Student: The target is a DUF3862 domain-containing protein from Methylococcus, possibly just one domain of it. Its site is a largely hydrophobic surface of strands and adjoining loops.

The target sequence is MKQRLRGMTRALLPAALGLILAACENKVTRENYDKLAIGMEYSKVVELLGQPENCQSVVSVKSCVWGKDPKTISVQFMGEKILFYSNTGL

The starting design, a 92-residue minibinder, is DNHFINFLKLLVKLLKLSFKEVKKFIKDYYEYVKKEGLSERLRANLPMIIYVAYKVANEKQKKELVNIYEEFVKEAPALKDEYEFFLEVISQ

Modelled complex:
Amino acid sequence: MKQRLRGMTRALLPAALGLILAACENKVTRENYDKLAIGMEYSKVVELLGQPENCQSVVSVKSCVWGKDPKTISVQFMGEKILFYSNTGL
Amino acid sequence: DNHFINFLKLLVKLLKLSFKEVKKFIKDYYEYVKKEGLSERLRANLPMIIYVAYKVANEKQKKELVNIYEEFVKEAPALKDEYEFFLEVISQ
Repeated sequence: MKQRLRGMTRALLPAALGLILAACENKVTRENYDKLAIGMEYSKVVELLGQPENCQSVVSVKSCVWGKDPKTISVQFMGEKILFYSNTGL
Repeated sequence: DNHFINFLKLLVKLLKLSFKEVKKFIKDYYEYVKKEGLSERLRANLPMIIYVAYKVANEKQKKELVNIYEEFVKEAPALKDEYEFFLEVISQ
């Protein structure tokens, strides 16, 4: 308990940092990008990538971006399904 | 991404056009897509443009839009996958 707690306390002093890292978990990765496919539902993309940084819609055409410069995933949806996707920096 | 933002602005502008102007824009955009070598992004933009027009169109206009897209695919078979995706979406 005591020695592992001290090791965990270093991780736990960074545990505020560890919690920040968990809250900031980077799902904008090449691995996750490679799981995207034409026709995938928007809800599945949110499960995979988390909440998008930005989305805008025009009459059921939705364009969303995950991540921030220099690493982003851009996905364009028509009828709530992926029609096109691309990345920068992955 | 300027490309992404500019495309959305284009879609908003489309909603302000008369149907005659929309048809002209769609045909001009198709010629641009051909001129630029049928890139994957431009091929994907085409159904999104047509879909926005379709969703606000009356039944006669909807038929005209589908016919216009079908003629593009006959001339440029590389557009077939995007066209079939478009047909699937509008059938929902």

How do they meet?

Tutor: The structures and binding effects here all come from computation, not measurement. Binder helix 1 lies against target residues including Gln56, Val58 and Ser63. Helix 3 spans the target's Val59, Val61, Met78, Leu83 and Phe84, and helix 5 sits around its Met78 and Lys81. Each variant alters the incumbent, the best binder so far, and is compared with it.

Student: Binder Phe86, in helix 5, rests on target Met78. Does p.Phe86Leu damage the interface?

Tutor: No, predicted binding holds. Leucine still reaches Met78, and binder Phe4 picks up target Gln76. The aromatic ring seems dispensable, but with no advantage the incumbent stays.

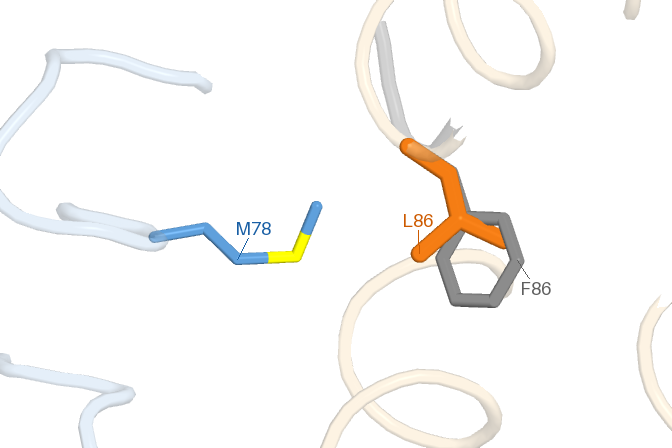
The p.Phe86Leu change beside target Met78, with the old side chain gray, the new one orange and target residues blue. These views use one predicted model apiece and draw its polar contacts as dashes; the description keeps to bonds found in a majority of the models.

Student: Binder Pro47, in helix 3, lies against target Met78 and Leu83. Which way does binding move with p.Pro47Ser?

Tutor: Upward: predicted binding improves, and Ser47 is kept. Serine only grazes those residues, while binder Ala44 gains contact with Leu83. Proline lacks the backbone NH used in helical hydrogen bonds, so replacing it with a small residue may let the helix settle better.

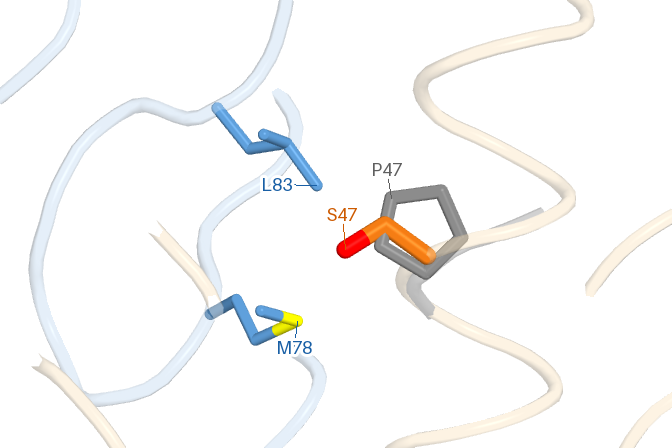
The p.Pro47Ser change beside target Met78 and Leu83.

Student: Binder Tyr51, in helix 3, contacts target Ser60, Val61 and Met78. Is p.Tyr51Phe predicted to strengthen or weaken binding?

Tutor: To weaken it greatly, so Tyr51 stays. The variant cannot be placed reliably on the target. Only the hydroxyl is removed, which suggests that it matters, though the contacts show no hydrogen bond to explain why.

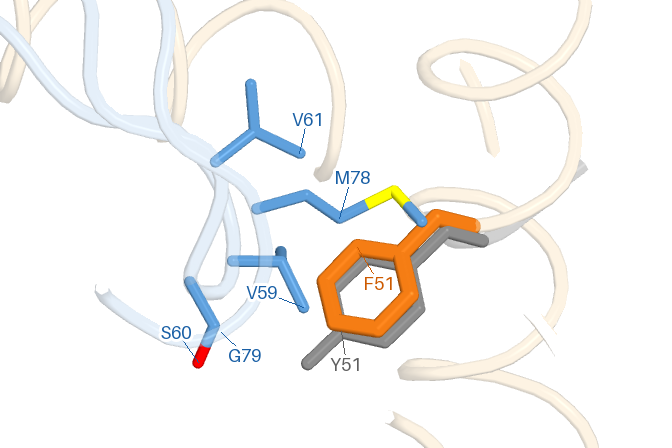
The p.Tyr51Phe variant laid onto the earlier pose, near target Ser60, Val61 and Met78.

Student: Binder Arg41, also in helix 3, leans on target Phe84. Would p.Arg41Ile harm the interface?

Tutor: No, it is expected to benefit binding, and Ile41 joins the incumbent. Isoleucine keeps the Phe84 contact, and binder Phe4 now reaches that ring too. A compact hydrophobic side chain probably suits this aromatic surface better than a long, charged one.

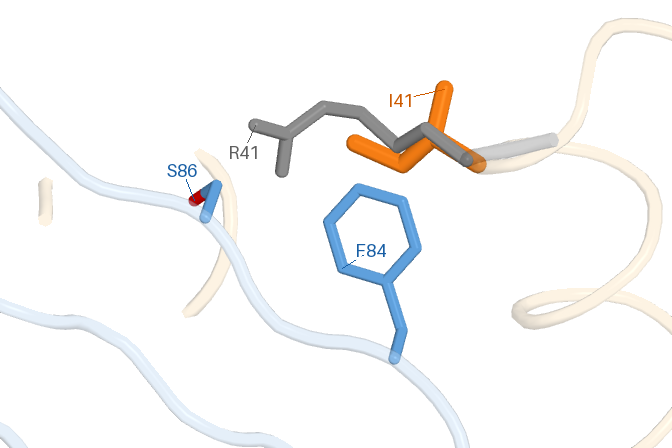
The p.Arg41Ile change with target Phe84 and Ser86.

Student: Binder Ser47 just brushes target Met78 and Leu83. In which direction does p.Ser47Leu take binding?

Tutor: Sharply downward in the prediction, so serine remains. Leucine presses against both residues, but binder Phe85 loses target Ile82 and binder Phe86 loses Met78. The added bulk may prop helix 5 away from the surface.

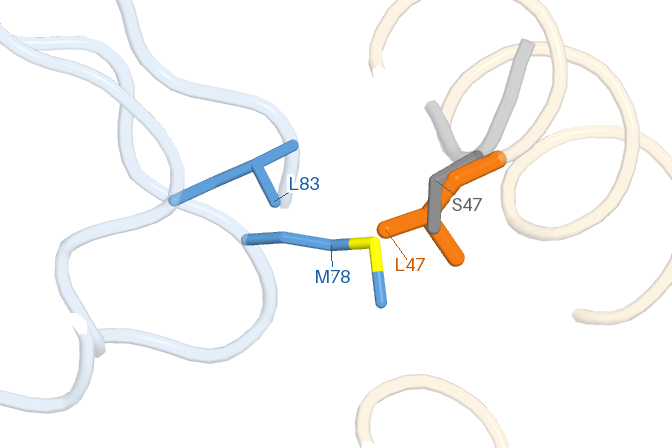
The p.Ser47Leu change beside target Met78 and Leu83.

Student: Binder Asn2, Phe7 and Leu17, in helix 1, make no lasting contact with the target. Do p.Asn2Phe, p.Phe7Leu and p.Leu17Lys together strengthen or weaken binding?

Tutor: They are predicted to strengthen it, and all three carry forward. Phe2 lies on target Asn54 and Gln56, while Leu7 and Lys17 have no steady partner. Other helix 1 contacts rearrange: Ile5 gains target Ser63, Lys9 gains target Val58, Leu8 trades target Gln56 for Val61, and Phe4 leaves target Gln76 and Phe84. The helix may be seated better, but no single change can take the credit.

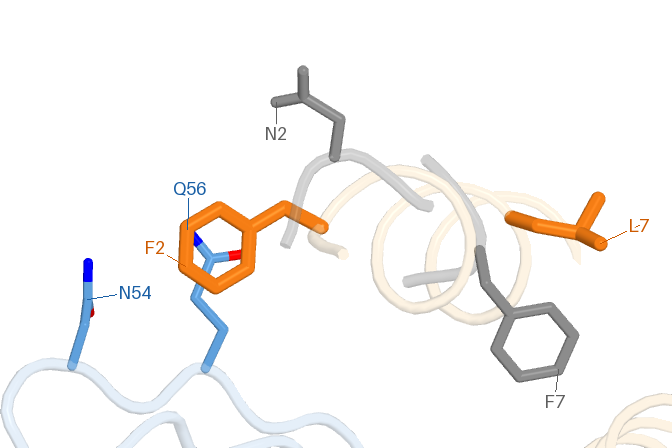
The p.Asn2Phe and p.Phe7Leu changes with target Asn54 and Gln56, the old binder laid onto the new pose.

Student: Binder Ile41 touches target Phe84. Can you tell me whether p.Ile41Val damages the interface?

Tutor: No, binding likely holds in the model, and the incumbent keeps isoleucine. Valine also touches Phe84, so a smaller branched hydrophobe appears sufficient. A salt bridge from binder Glu88 to target Lys81 disappears at no evident cost.

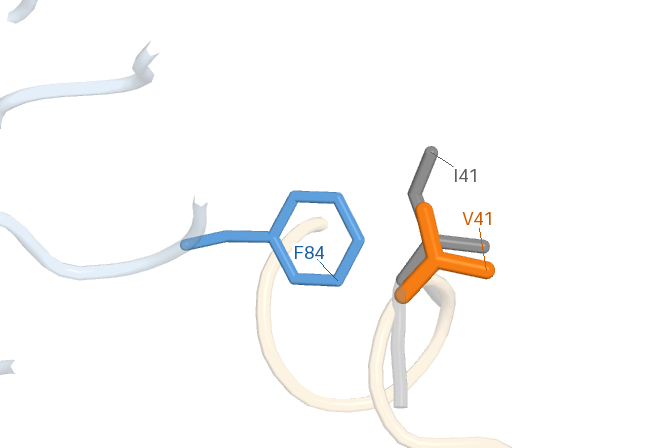
The p.Ile41Val change next to target Phe84.

Student: Binder Ser47 grazes target Met78 and Leu83, binder Phe86 rests on Met78, and the binder's terminal Gln92 skims target Gly79 and Lys81. Which way does binding go with p.Ser47Asn, p.Phe86Met and p.Gln92Asn?

Tutor: Downward: computed binding deteriorates, and none is kept. Asn47 sits against Met78 and Leu83, Met86 retains Met78, Asn92 has no stable contact, and the Glu88 salt bridge is lost. A larger polar group against hydrophobic residues could make Asn47 costly, but these effects cannot be separated.

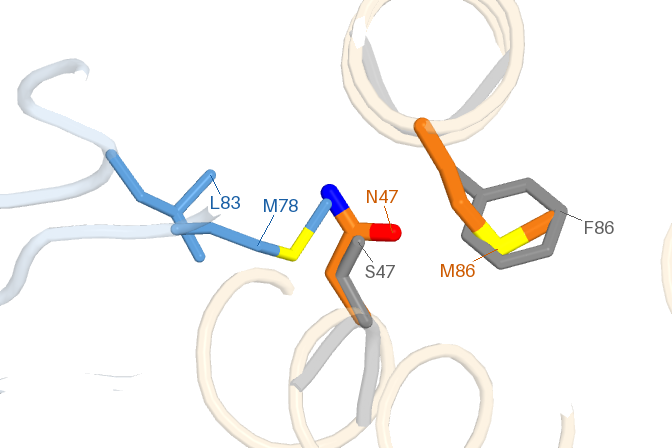
The p.Ser47Asn and p.Phe86Met changes with target Met78 and Leu83.

Student: Binder Phe85, in helix 5, sits among target Ile38, Met78, Lys81, Ile82 and Leu83. Should p.Phe85Glu strengthen or weaken binding?

Tutor: It is predicted to weaken it severely, so Phe85 stays. No trustworthy bound arrangement emerges. Burying a carboxylate in this mostly hydrophobic patch probably costs more in lost hydration than the nearby Lys81 could repay.

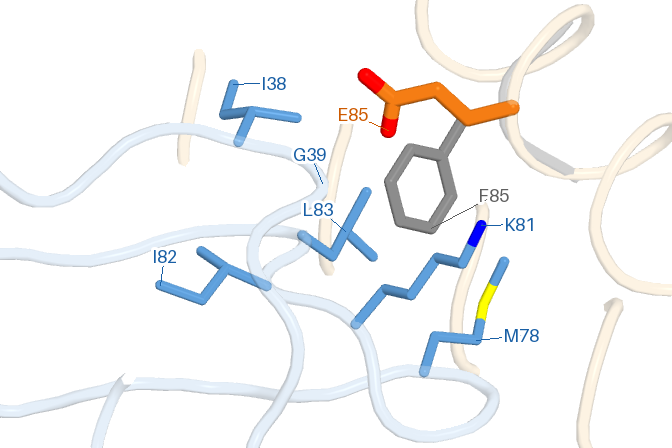
The p.Phe85Glu variant laid onto the earlier pose, among target Ile38, Met78, Lys81, Ile82 and Leu83.

Student: Given binder Ser47's light touch on target Met78 and Leu83, does p.Ser47Ala hurt the interface?

Tutor: No, binding is expected to hold, and the incumbent is unchanged. Alanine touches both just as lightly. That suggests serine's value lies in its small size more than its hydroxyl.

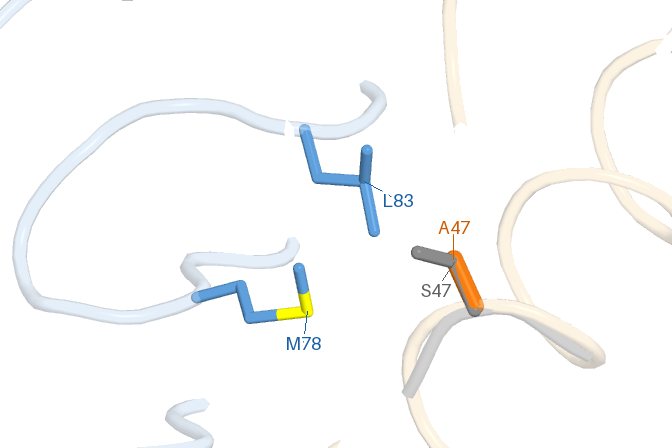
The p.Ser47Ala change beside target Met78 and Leu83.

Student: Binder Lys9, in helix 1, lies along target Val58. What is the direction of any binding shift with p.Lys9Arg?

Tutor: No real shift is predicted, so lysine stays. Arginine keeps Val58 and adds hydrogen bonds to target Gln56 and the backbone of target Ser57. These may merely replace bonds to water, leaving little net gain.

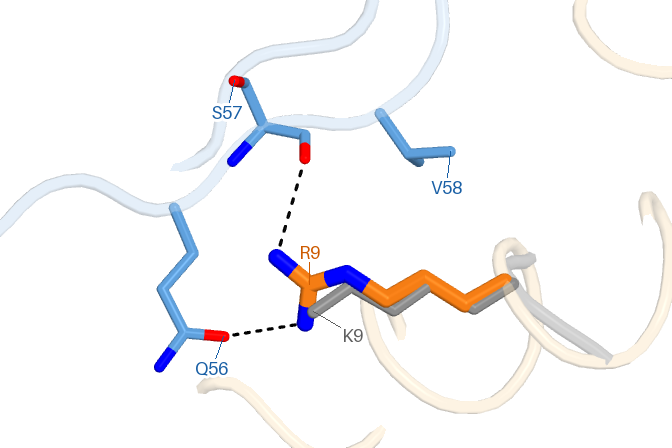
The p.Lys9Arg change with target Gln56, Ser57 and Val58.

Student: Is p.Ser47Phe, where the binder's serine skims target Met78 and Leu83, predicted to strengthen or weaken binding?

Tutor: To weaken it greatly, and it is dropped. The model finds no dependable placement for the binder. As with leucine, the likely trouble is too much bulk where helix 3 approaches the target closely.

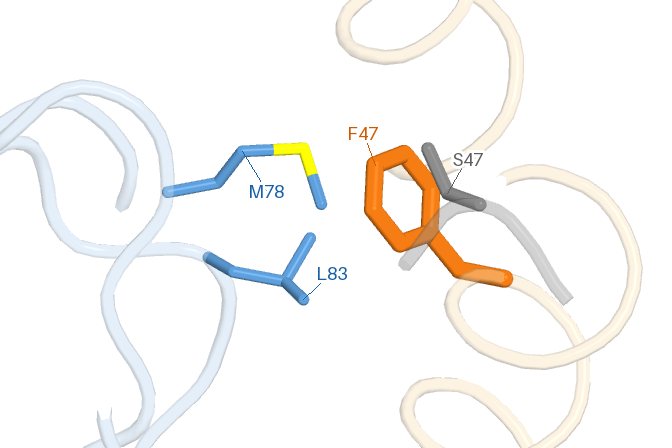
The p.Ser47Phe change beside target Met78 and Leu83.

Student: In binder helix 3, Ile41 contacts target Phe84, Ala44 contacts target Leu83 and Phe84, and Ser47 brushes target Met78 and Leu83. Do p.Ile41Glu, p.Ala44Lys and p.Ser47Leu together damage the interface?

Tutor: Yes, predicted binding suffers badly, and the incumbent stands. Glu41 has no steady contact, Lys44 touches Leu83 and hydrogen-bonds to its backbone, and Leu47 meets Met78 and Leu83. Binder Glu40, Met48 and Phe85 lose target Phe84, Gln76 and Ile82, respectively. Leu47 alone is very costly in an earlier variant, so the share of the other two changes is unclear.

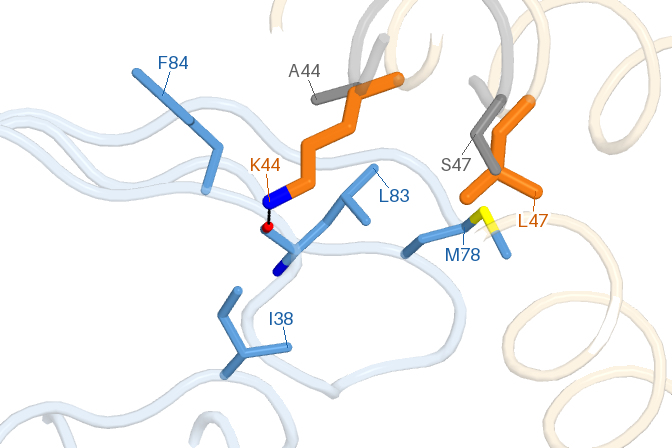
The p.Ala44Lys and p.Ser47Leu changes with target Ile38, Met78, Leu83 and Phe84.

Student: Binder Asn45, in helix 3, grazes target Gln76. Binder Phe85 occupies the patch around target Ile38, Met78 and Leu83, and binder Phe86 touches Met78. Where does binding go with p.Asn45Thr, p.Phe85Asn and p.Phe86Trp?

Tutor: Steeply downward in the model, so all are discarded. Thr45 makes no lasting contact, Asn85 only skims Met78 and Leu83, Trp86 keeps Met78, and binder Phe4 gains target Gln76. Losing the Phe85 ring is a plausible cause, consistent with the glutamate variant, though it is not isolated here.

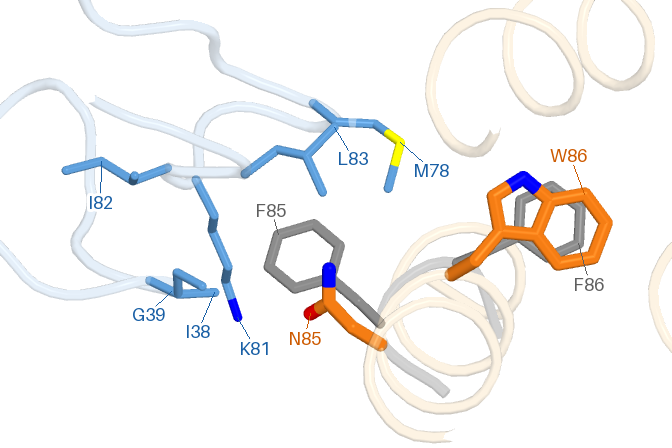
The p.Phe85Asn and p.Phe86Trp changes among target Ile38, Met78, Lys81, Ile82 and Leu83.

Student: Binder Phe2 lies on target Asn54 and Gln56. Does p.Phe2Ser strengthen or weaken binding?

Tutor: Neither; predicted binding stays about the same, and Phe2 remains. Serine makes only glancing contact with Gln56. The ring therefore seems unnecessary for retaining the gain from the three helix 1 changes.

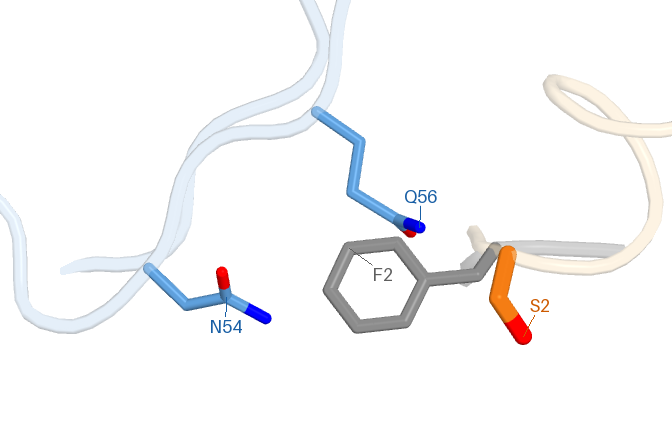
The p.Phe2Ser change beside target Asn54 and Gln56.

Student: Binder Ala44 sits against target Leu83 and Phe84. Would p.Ala44Tyr damage the interface?

Tutor: Yes, binding is expected to suffer heavily, so alanine stays. Tyrosine touches both residues, but binder Glu40 and Ile41 lose Phe84, and binder Met48 trades target Gln76 for Phe84. The large ring probably crowds its neighbours out of position.

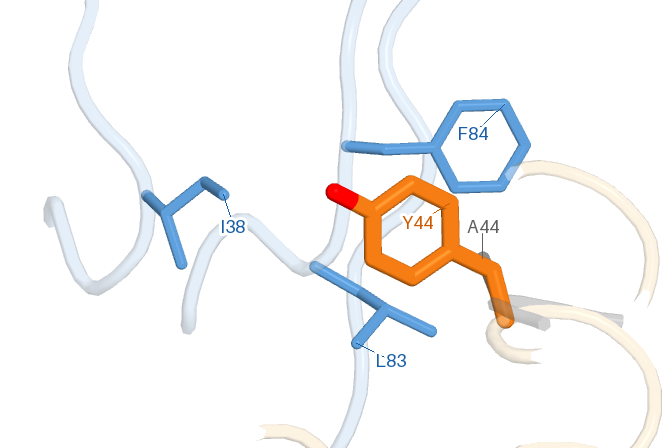
The p.Ala44Tyr change with target Ile38, Leu83 and Phe84.

Student: Binder Tyr51 rests on target Ser60, Val61 and Met78. Which way does p.Tyr51Leu move binding?

Tutor: Far downward in the prediction, and tyrosine is retained. The binder's position becomes too uncertain to read contacts from. Since phenylalanine also fares badly, hydrophobicity alone seems insufficient; tyrosine's reach and polar tip may both matter.

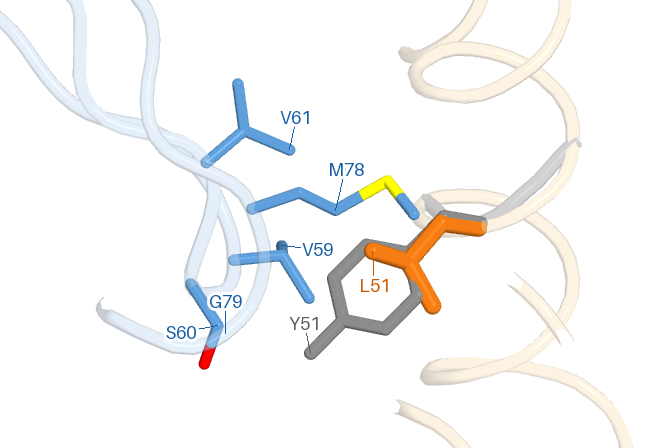
The p.Tyr51Leu variant laid onto the earlier pose, near target Ser60, Val61 and Met78.

Student: With binder Phe2 against target Asn54 and Gln56, is p.Phe2Tyr predicted to strengthen or weaken binding?

Tutor: Neither; computed binding is much the same, so the incumbent stays. Tyrosine keeps Gln56 but not Asn54, and binder Glu88 loses its salt bridge to target Lys81. As the serine variant also suggests, this position appears tolerant.

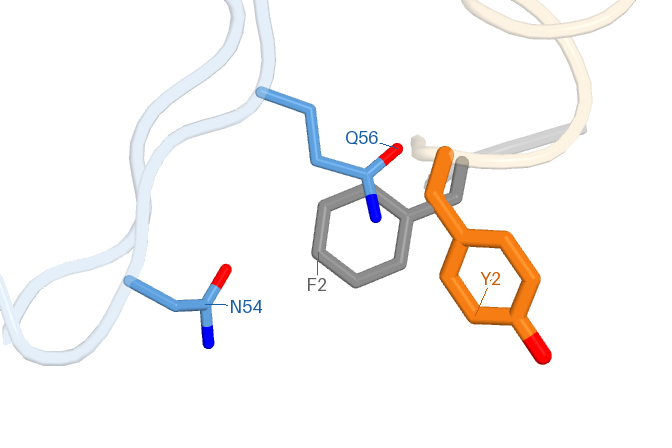
The p.Phe2Tyr change beside target Asn54 and Gln56.

Student: Which design is best overall?

Tutor: The one carrying p.Asn2Phe, p.Phe7Leu, p.Leu17Lys, p.Arg41Ile and p.Pro47Ser. Its predicted binding is far better than the starting design's, and its interface is modelled with confidence.

Its sequence is DFHFINLLKLLVKLLKKSFKEVKKFIKDYYEYVKKEGLSEILRANLSMIIYVAYKVANEKQKKELVNIYEEFVKEAPALKDEYEFFLEVISQ

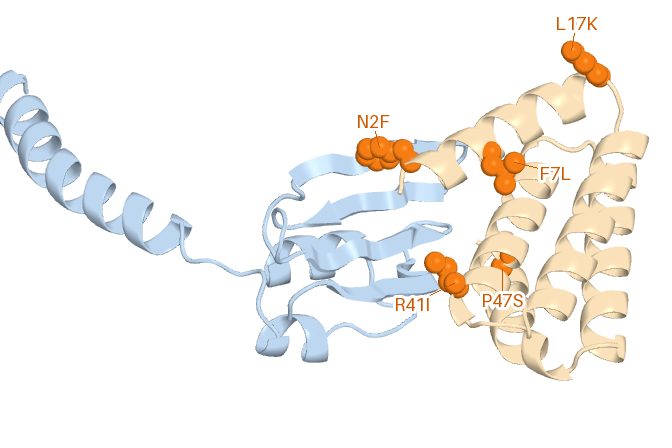
The whole final complex, with the target pale blue, the binder pale orange and side chains that differ from the start as orange spheres.

Student: So what does this target want from a binder?

Tutor: The predictions favor two aromatic anchors: binder Tyr51 against target Ser60, Val61 and Met78, and binder Phe85 in the patch around target Ile38, Met78 and Leu83. Where helix 3 passes over the target's Met78, Leu83 and Phe84, they favor small residues: serine or alanine at binder position 47 and alanine at 44. Position 41 does well with isoleucine or valine against Phe84.

Helix 1 covers target Gln56, Val58 and Val61 in the best design, though the source of its improvement is unresolved. There is latitude at binder position 2, for arginine at 9 and for leucine at 86, and the Glu88 salt bridge looks optional.

The predictions argue against bulk at binder positions 44 and 47, proline at 47, a charged or probably any polar replacement for Phe85, and even a conservative swap of Tyr51. They favor a close fit of the helices as a whole over extra contacts made by one side chain at its neighbours' expense.